Fitting a nanobody to a DUF1330 domain-containing protein

A surface that mixes charged, polar and nonpolar groups poses a chemical problem: a binder must cover the nonpolar patches while compensating polar groups for the water they lose. The site on this DUF1330 domain-containing protein was such a surface, with leucines and a tyrosine lying among lysines, asparagines and histidines. All structures and effects on binding described here were computed, and however reasonable they seem, none was measured.

Target sequence: MEQKTPAYFIFNVTIHDYEAIKPYQEKVSSTYKPYGGKALVLTNNFETIEGNPLQGHLVILQFEDIQQAHAWHGSKAYQEILPYREKASTTNAWLVEGIFTK

Starting nanobody sequence: EVQLLESGGGEVQPGGSLRLSCAASGFTFSQQYMHWYRQAPGKQREWVSTITNNGTTSYASSVKGRFTISRDNAKNTLYLQMSSLRAEDTAVYYCAKEGVDRDRFEIKRYWGQGTLVTVKP

A model of the two together, with the target as the first chain:
């Protein structure tokens, strides 16, 4: 049995132009699903428990491992739509490994 | 159930003004980003304006300086004050919010039925 550590892409997106972002929003799910990507969080609605409010949109994508996450991000399909998000928004993106559980 | 009901559309002369309203129910209005979109005859629906839950506004370049989005969270109502109206502003105007399609786990937009604004030549 091979042990794998899940990987998470975390995006915090501030959209400046909701028209320009549409081609990205329409296609992005079709780019990560072939790599086993799953959207765990898609929201712009936050409850602040402590500290400064989180702003913009939060997206968390889970991948089976970090190799699949990198393969998706470097894929032709994703790279073709990435400029739409870059033109329409200010984004921070992080890739982290999770903890193996099971 | 999410419900969005636009009103306030009508006929107006060039340079005129109208105020659109959108009555919202079925969700916590004060926590949501709210949007206006419009669709002119024979064209695709296009984004007009957004107001965040914190009150930050943004506008399409074609309406910036002429339209003002606002919200009244106590009344669950979204507004669009339109001024200096032009013939190209003729369209059906839609109130919108974003949500999540729970079956597809993707972004989904909810729309009202729309209200017609006609700017006479």
């Amino acid at each position: 049995m091979e042990q794998k550590t899940p990987a998470y892409f975390i995006f915090n997106v501030t959209i400046h132009d909701y028209e320009a972002i549409k081609p990205y929003q329409e296609k992005v799910s079709s780019t990560y699903k072939p790599y086993g990507g799953k959207a765990l969080v898609l929201t712009n609605n936050f409850e602040t428990i402590e500290g400064n409010p989180l702003q913009g949109h939060l997206v968390i994508l889970q991948f089976e491992d970090i190799q699949q996450a990198h393969a998706w991000h470097g894929s032709k399909a994703y790279q073709e739509i990435l400029p739409y998000r870059e033109k329409a928004s200010t984004t921070n993106a992080w890739l982290v490994e999770g903890i193996f559980t099971k | 159930e999410v419900q969005l009901l636009e009103s306030g559309g009508g006929e107006v002369q060039p340079g005129g003004s109208l105020r659109l309203s959108c009555a919202a129910s079925g969700f916590t209005f004060s926590q949501q980003y709210m949007h206006w979109y419009r669709q002119a005859p024979g064209k695709q629906r296009e984004w007009v304006s957004t107001i965040t839950n914190n009150g930050t506004t943004s506008y399409a370049s074609s309406v910036k300086g002429r339209f003002t989005i606002s919200r009244d969270n106590a009344k669950n109502t979204l507004y669009l004050q339109m001024s200096s109206l032009r013939a190209e502003d003729t369209a059906v105007y839609y109130c919108a919010k974003e949500g999540v399609d729970r079956d597809r786990f993707e972004i989904k937009r909810y729309w009202g039925q729309g209200t017609l604004v006609t700017v006479k030549p």

Residues are numbered sequentially along each chain, without an antibody numbering scheme. The nanobody met the target through its framework and its three binding loops, CDR1, CDR2 and CDR3. Each candidate was made from, and compared with, the parent sequence, meaning the best design up to that point.

1. Y33N replaced the binder's Tyr33, a CDR1 residue that rested against target Asn44 and His57. The swap was predicted to weaken binding. No reliable pose emerged, so the idea that asparagine was too short to fill the ring's place remained an inference.

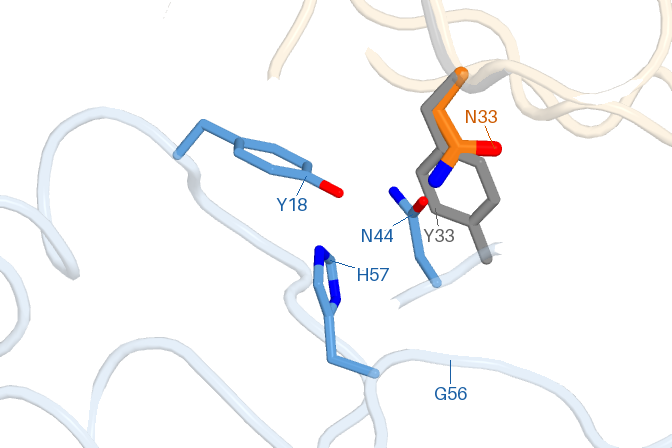
Y33N is shown with the old side chain in gray, the new one in orange, and target Tyr18, Asn44 and His57 in blue. Throughout, dashed lines are the polar contacts of just the one model drawn; some don't hold up in repeat predictions, and the text doesn't count them.

2. R109S changed Arg109 in CDR3, which formed a hydrogen bond with target Gln25. Weaker binding was predicted, and the candidate could not be placed with confidence. Serine probably lacked the reach to engage this part of the target.

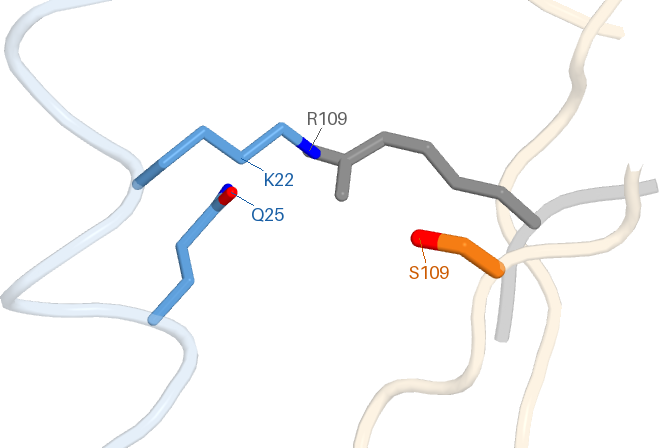
R109S is shown beside target Lys22 and Gln25.

3. In F105V, valine took the place of CDR3 residue Phe105, which lay against Leu40 on a target strand. This was predicted to weaken binding. The resulting arrangement was uncertain, but a short, branched side chain may have fallen short of the strand.

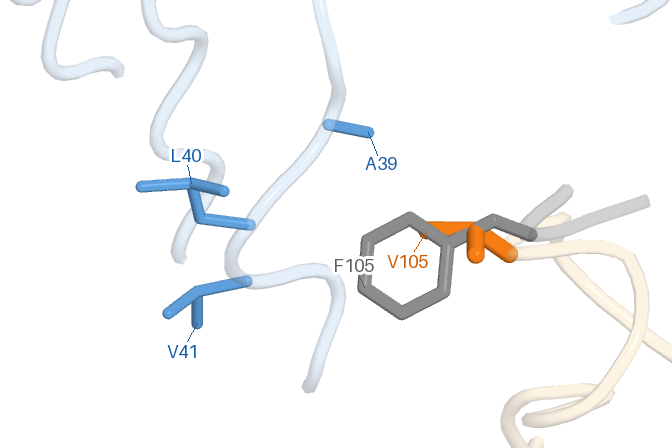
F105V appears with target Ala39, Leu40 and Val41.

4. Y33R put arginine where the binder's tyrosine touched target Asn44 and His57. Predicted binding weakened, and no dependable complex was obtained. A flexible, charged chain was perhaps a poor substitute for a rigid ring.

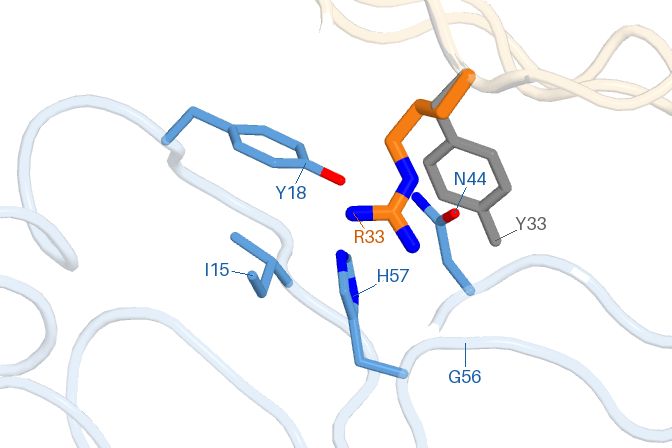
Y33R is drawn near target Ile15, Tyr18, Asn44 and His57.

5. Q31M exchanged CDR1 residue Gln31, which leaned on target Asn45, for methionine. The swap was expected to weaken binding and left the pose unresolved. Because the two side chains are similar in length, the loss of a polar amide was a plausible cause.

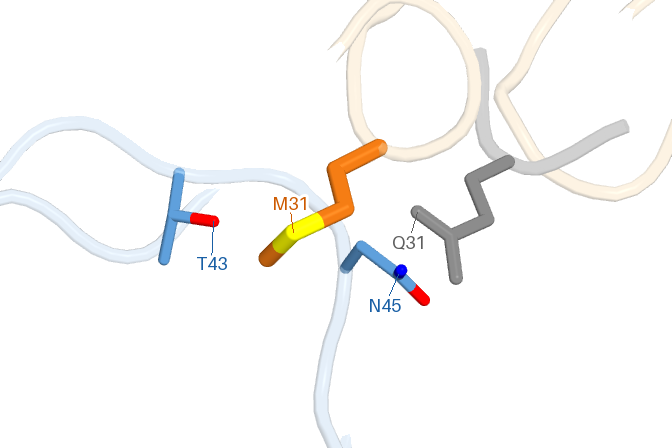
Q31M is shown with target Thr43 and Asn45.

6. R104Y altered CDR3 residue Arg104, which only grazed target Lys33. The prediction was for weaker binding, with no trustworthy placement of the tyrosine. Removing a positive charge near a lysine might have seemed helpful, and the contacts did not explain the result.

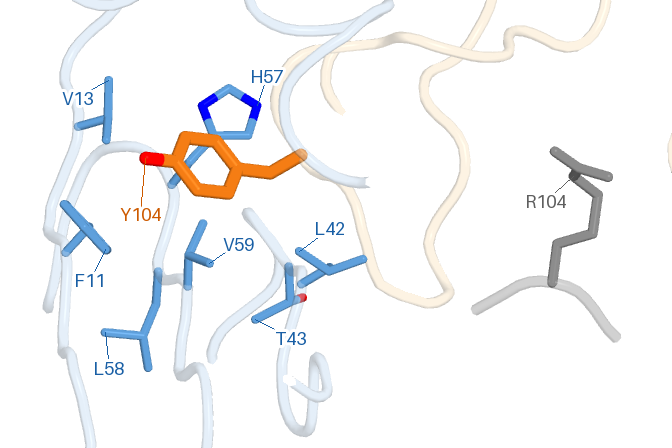
R104Y appears with target residues including Phe11, Leu42 and His57.

7. F105R introduced arginine where the binder's Phe105 rested on target Leu40. It was predicted to strengthen binding greatly, and the candidate became the parent sequence. Arg105 lay along target Lys38 and Ala39 and formed a hydrogen bond to the Ala39 backbone. That bond and the new packing apparently outweighed repulsion from the nearby positive charge of Lys38.

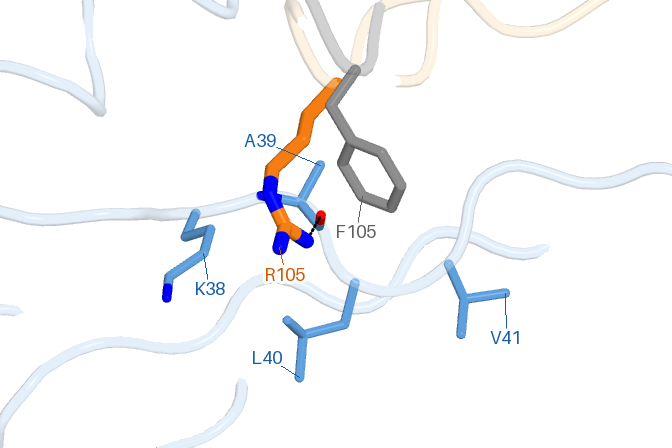
F105R is drawn beside target Lys38, Ala39 and Leu40.

8. R105K substituted lysine for that arginine, which touched target Lys38 and bonded to the Ala39 backbone. Predicted binding weakened sharply, and no reliable pose remained. Since both residues are long and positive, the comparison suggested a need for arginine's flat guanidinium group, with its several hydrogen bond donors.

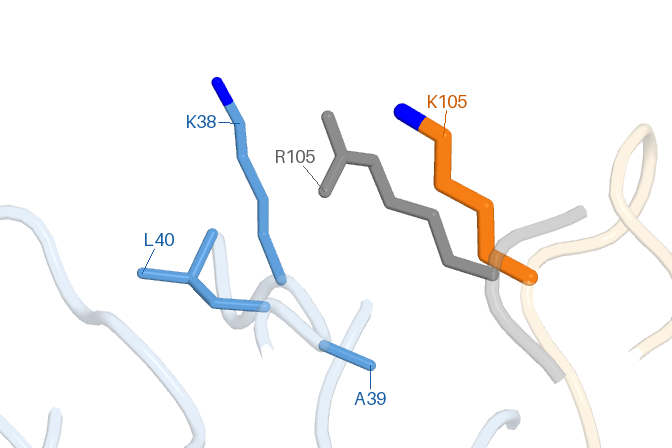
R105K is drawn beside target Lys38, Ala39 and Leu40.

9. Y33W+E106D changed two loops together. Binder Tyr33 contacted target Asn44 and His57, while Glu106 in CDR3 packed against and hydrogen-bonded to target Ser29 and formed a salt bridge with Lys33. The pair was predicted to weaken binding greatly, leaving the geometry uncertain. Tryptophan may have been too bulky or aspartate too short, but their effects could not be separated.

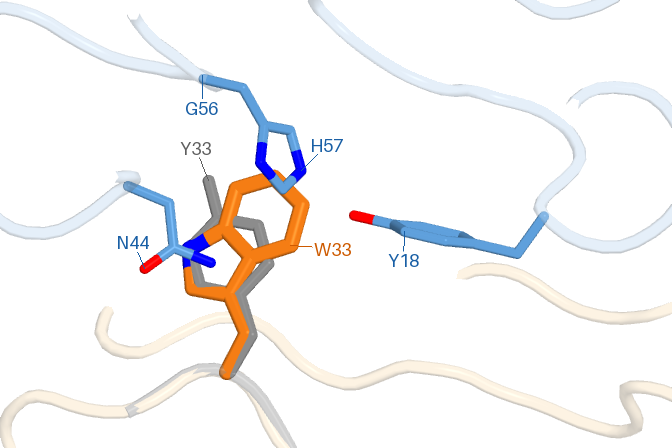
Y33W is shown among target Tyr18, Asn44, Gly56 and His57.

10. Y33H offered a smaller aromatic ring in place of the binder tyrosine that met target Asn44 and His57. Much weaker binding was predicted, without a dependable structure. Aromatic character alone seemed insufficient, and tyrosine's size or hydroxyl group may also have mattered.

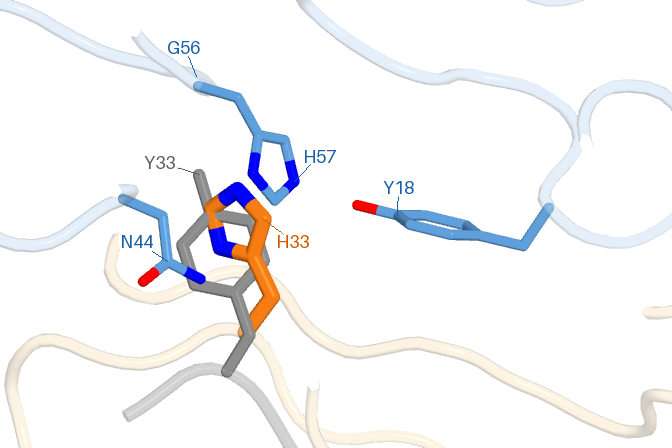
Y33H appears with target Tyr18, Asn44, Gly56 and His57.

11. Y33L+R104I placed aliphatic side chains at binder Tyr33, which sat against target Asn44 and His57, and Arg104, which brushed target Lys33. Together they were predicted to weaken binding substantially. Leu33 kept the same neighbors, and Ile104 still made only marginal contact. Binder Gln32 and Asn54 gained contacts with target Asn45 and Gln55, respectively, but framework Arg45 lost its backbone hydrogen bond to target Lys22. The nanobody may have shifted unfavorably, although neither swap could be blamed alone.

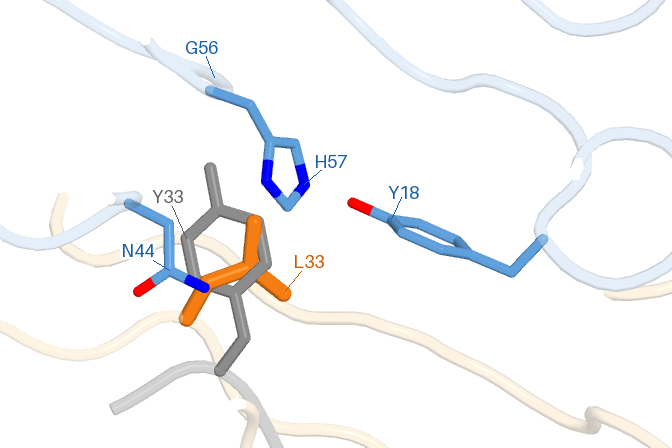
Y33L is drawn with target Tyr18, Asn44, Gly56 and His57.

12. H35L+E106T replaced His35 in CDR1, which touched target Tyr18, and Glu106, the binder's partner for target Ser29 and Lys33. Binding was predicted to weaken. Leu35 still met Tyr18, whereas Thr106 only skimmed target Ser29 and Leu42. Binder Glu98 gained hydrogen bonds to target Asn44 and His57. Losing the salt bridge and the bond to Ser29 was a likely cost, though the leucine could have contributed.

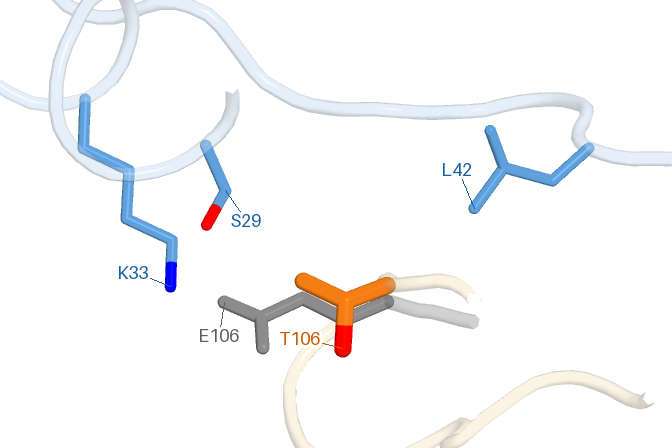
E106T is shown near target Ser29, Lys33 and Leu42.

13. Y33R was made again, now alongside Arg105, replacing the binder ring that lay against target Asn44 and His57. A large weakening of binding was predicted, and the pose was unresolved. Arginine thus seemed ill suited to this position in either background.

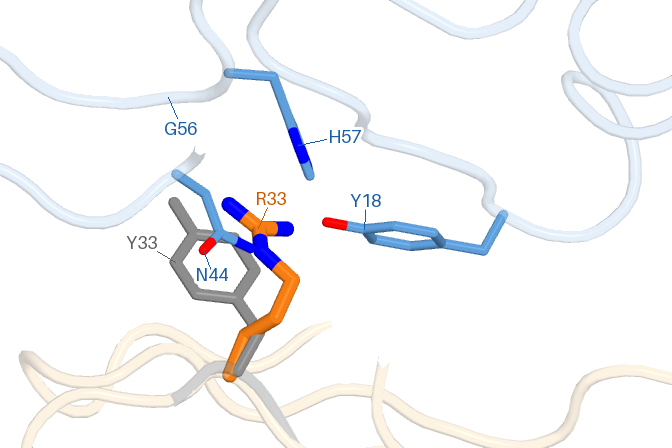
Y33R appears beside target Tyr18, Asn44, Gly56 and His57.

14. S58I enlarged Ser58 in CDR2, which scarcely reached target His16 and Tyr18. The swap was predicted to strengthen binding and joined Arg105 in the parent sequence. Ile58 packed against His16, suggesting that the larger nonpolar side chain covered surface that serine had left open.

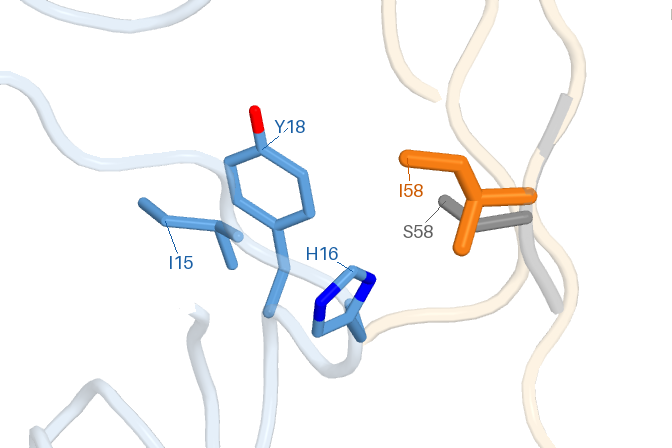
S58I is drawn with target Ile15, His16 and Tyr18.

15. I107M+R109F changed two CDR3 residues: Ile107, which grazed target Leu42, and Arg109, which hydrogen-bonded to target Gln25. Predicted binding strengthened, and both swaps were carried forward. Met107 made only light contact with target Gln25, Leu42 and His57, while Phe109 settled against Tyr18. Binder Glu98, also in CDR3, gained hydrogen bonds to target Tyr18, Asn44 and His57. Aromatic packing and this polar network probably helped, but the benefit could be assigned only to the pair.

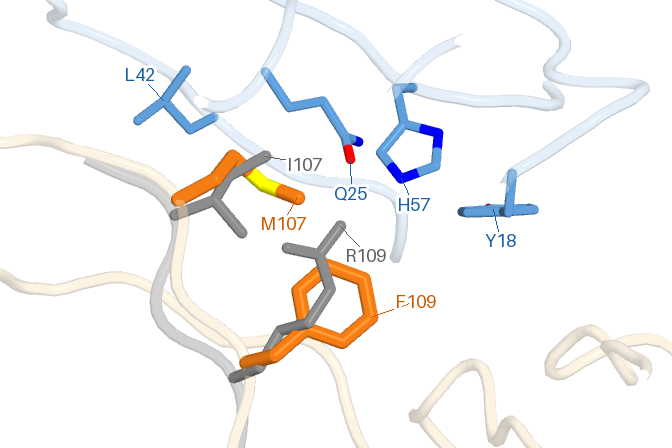
I107M+R109F is shown with target Tyr18, Gln25, Leu42 and His57.

16. Y33Q+E98D altered binder Tyr33, which rested on target Asn44 and His57, and Glu98, which bonded to both of those residues and to Tyr18. The combination was predicted to weaken binding greatly and gave no reliable pose. Removal of the ring, shortening of the acidic side chain, or both could have been responsible.

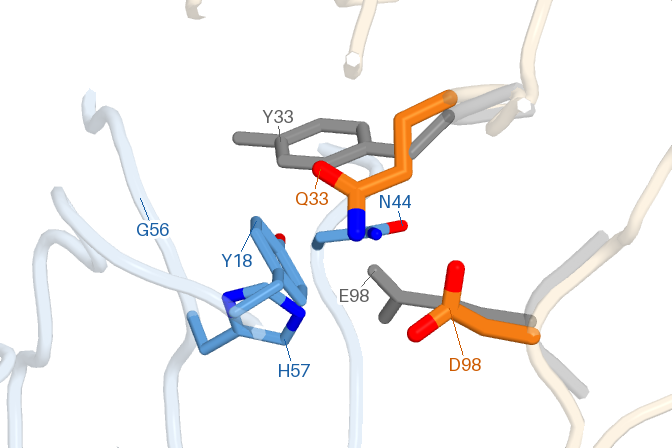
Y33Q+E98D appears with target Tyr18, Asn44, Gly56 and His57.

The highest-ranked design was candidate 15, which carried F105R+S58I+I107M+R109F. It was predicted to bind far more strongly than the starting nanobody, and its interface was modelled with confidence.

Final sequence: EVQLLESGGGEVQPGGSLRLSCAASGFTFSQQYMHWYRQAPGKQREWVSTITNNGTTIYASSVKGRFTISRDNAKNTLYLQMSSLRAEDTAVYYCAKEGVDRDRREMKFYWGQGTLVTVKP

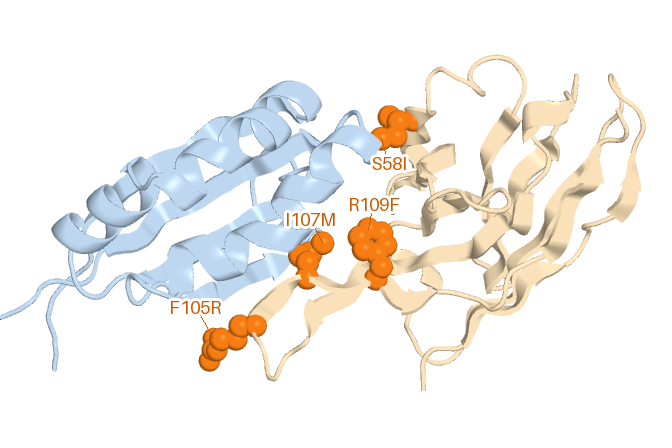
The final complex is shown with the target in pale blue, the binder in pale orange, and side chains that differ from the start as orange spheres.

Against this target, the predictions most strongly favored arginine at binder position 105, where it reached the backbone of target Ala39 despite the neighboring Lys38. They also favored keeping tyrosine at position 33, against target Asn44 and His57, and glutamine at 31, beside Asn45. Glutamates suited position 106, facing target Ser29 and Lys33, and position 98, facing Tyr18, Asn44 and His57, although both were varied only in paired swaps.

Around target Tyr18, the predictions favored close packing. Binder His35, Trp47 and Thr50 were joined there by a nonpolar Ile58, which also covered target His16, and an aromatic Phe109, introduced together with Met107. The single swaps to avoid, by the same predictions, were valine or lysine at binder position 105, asparagine, histidine or arginine at 33, methionine at 31, tyrosine at 104 and serine at 109. Side-chain shape and hydrogen-bonding reach appeared to be better guides here than charge alone.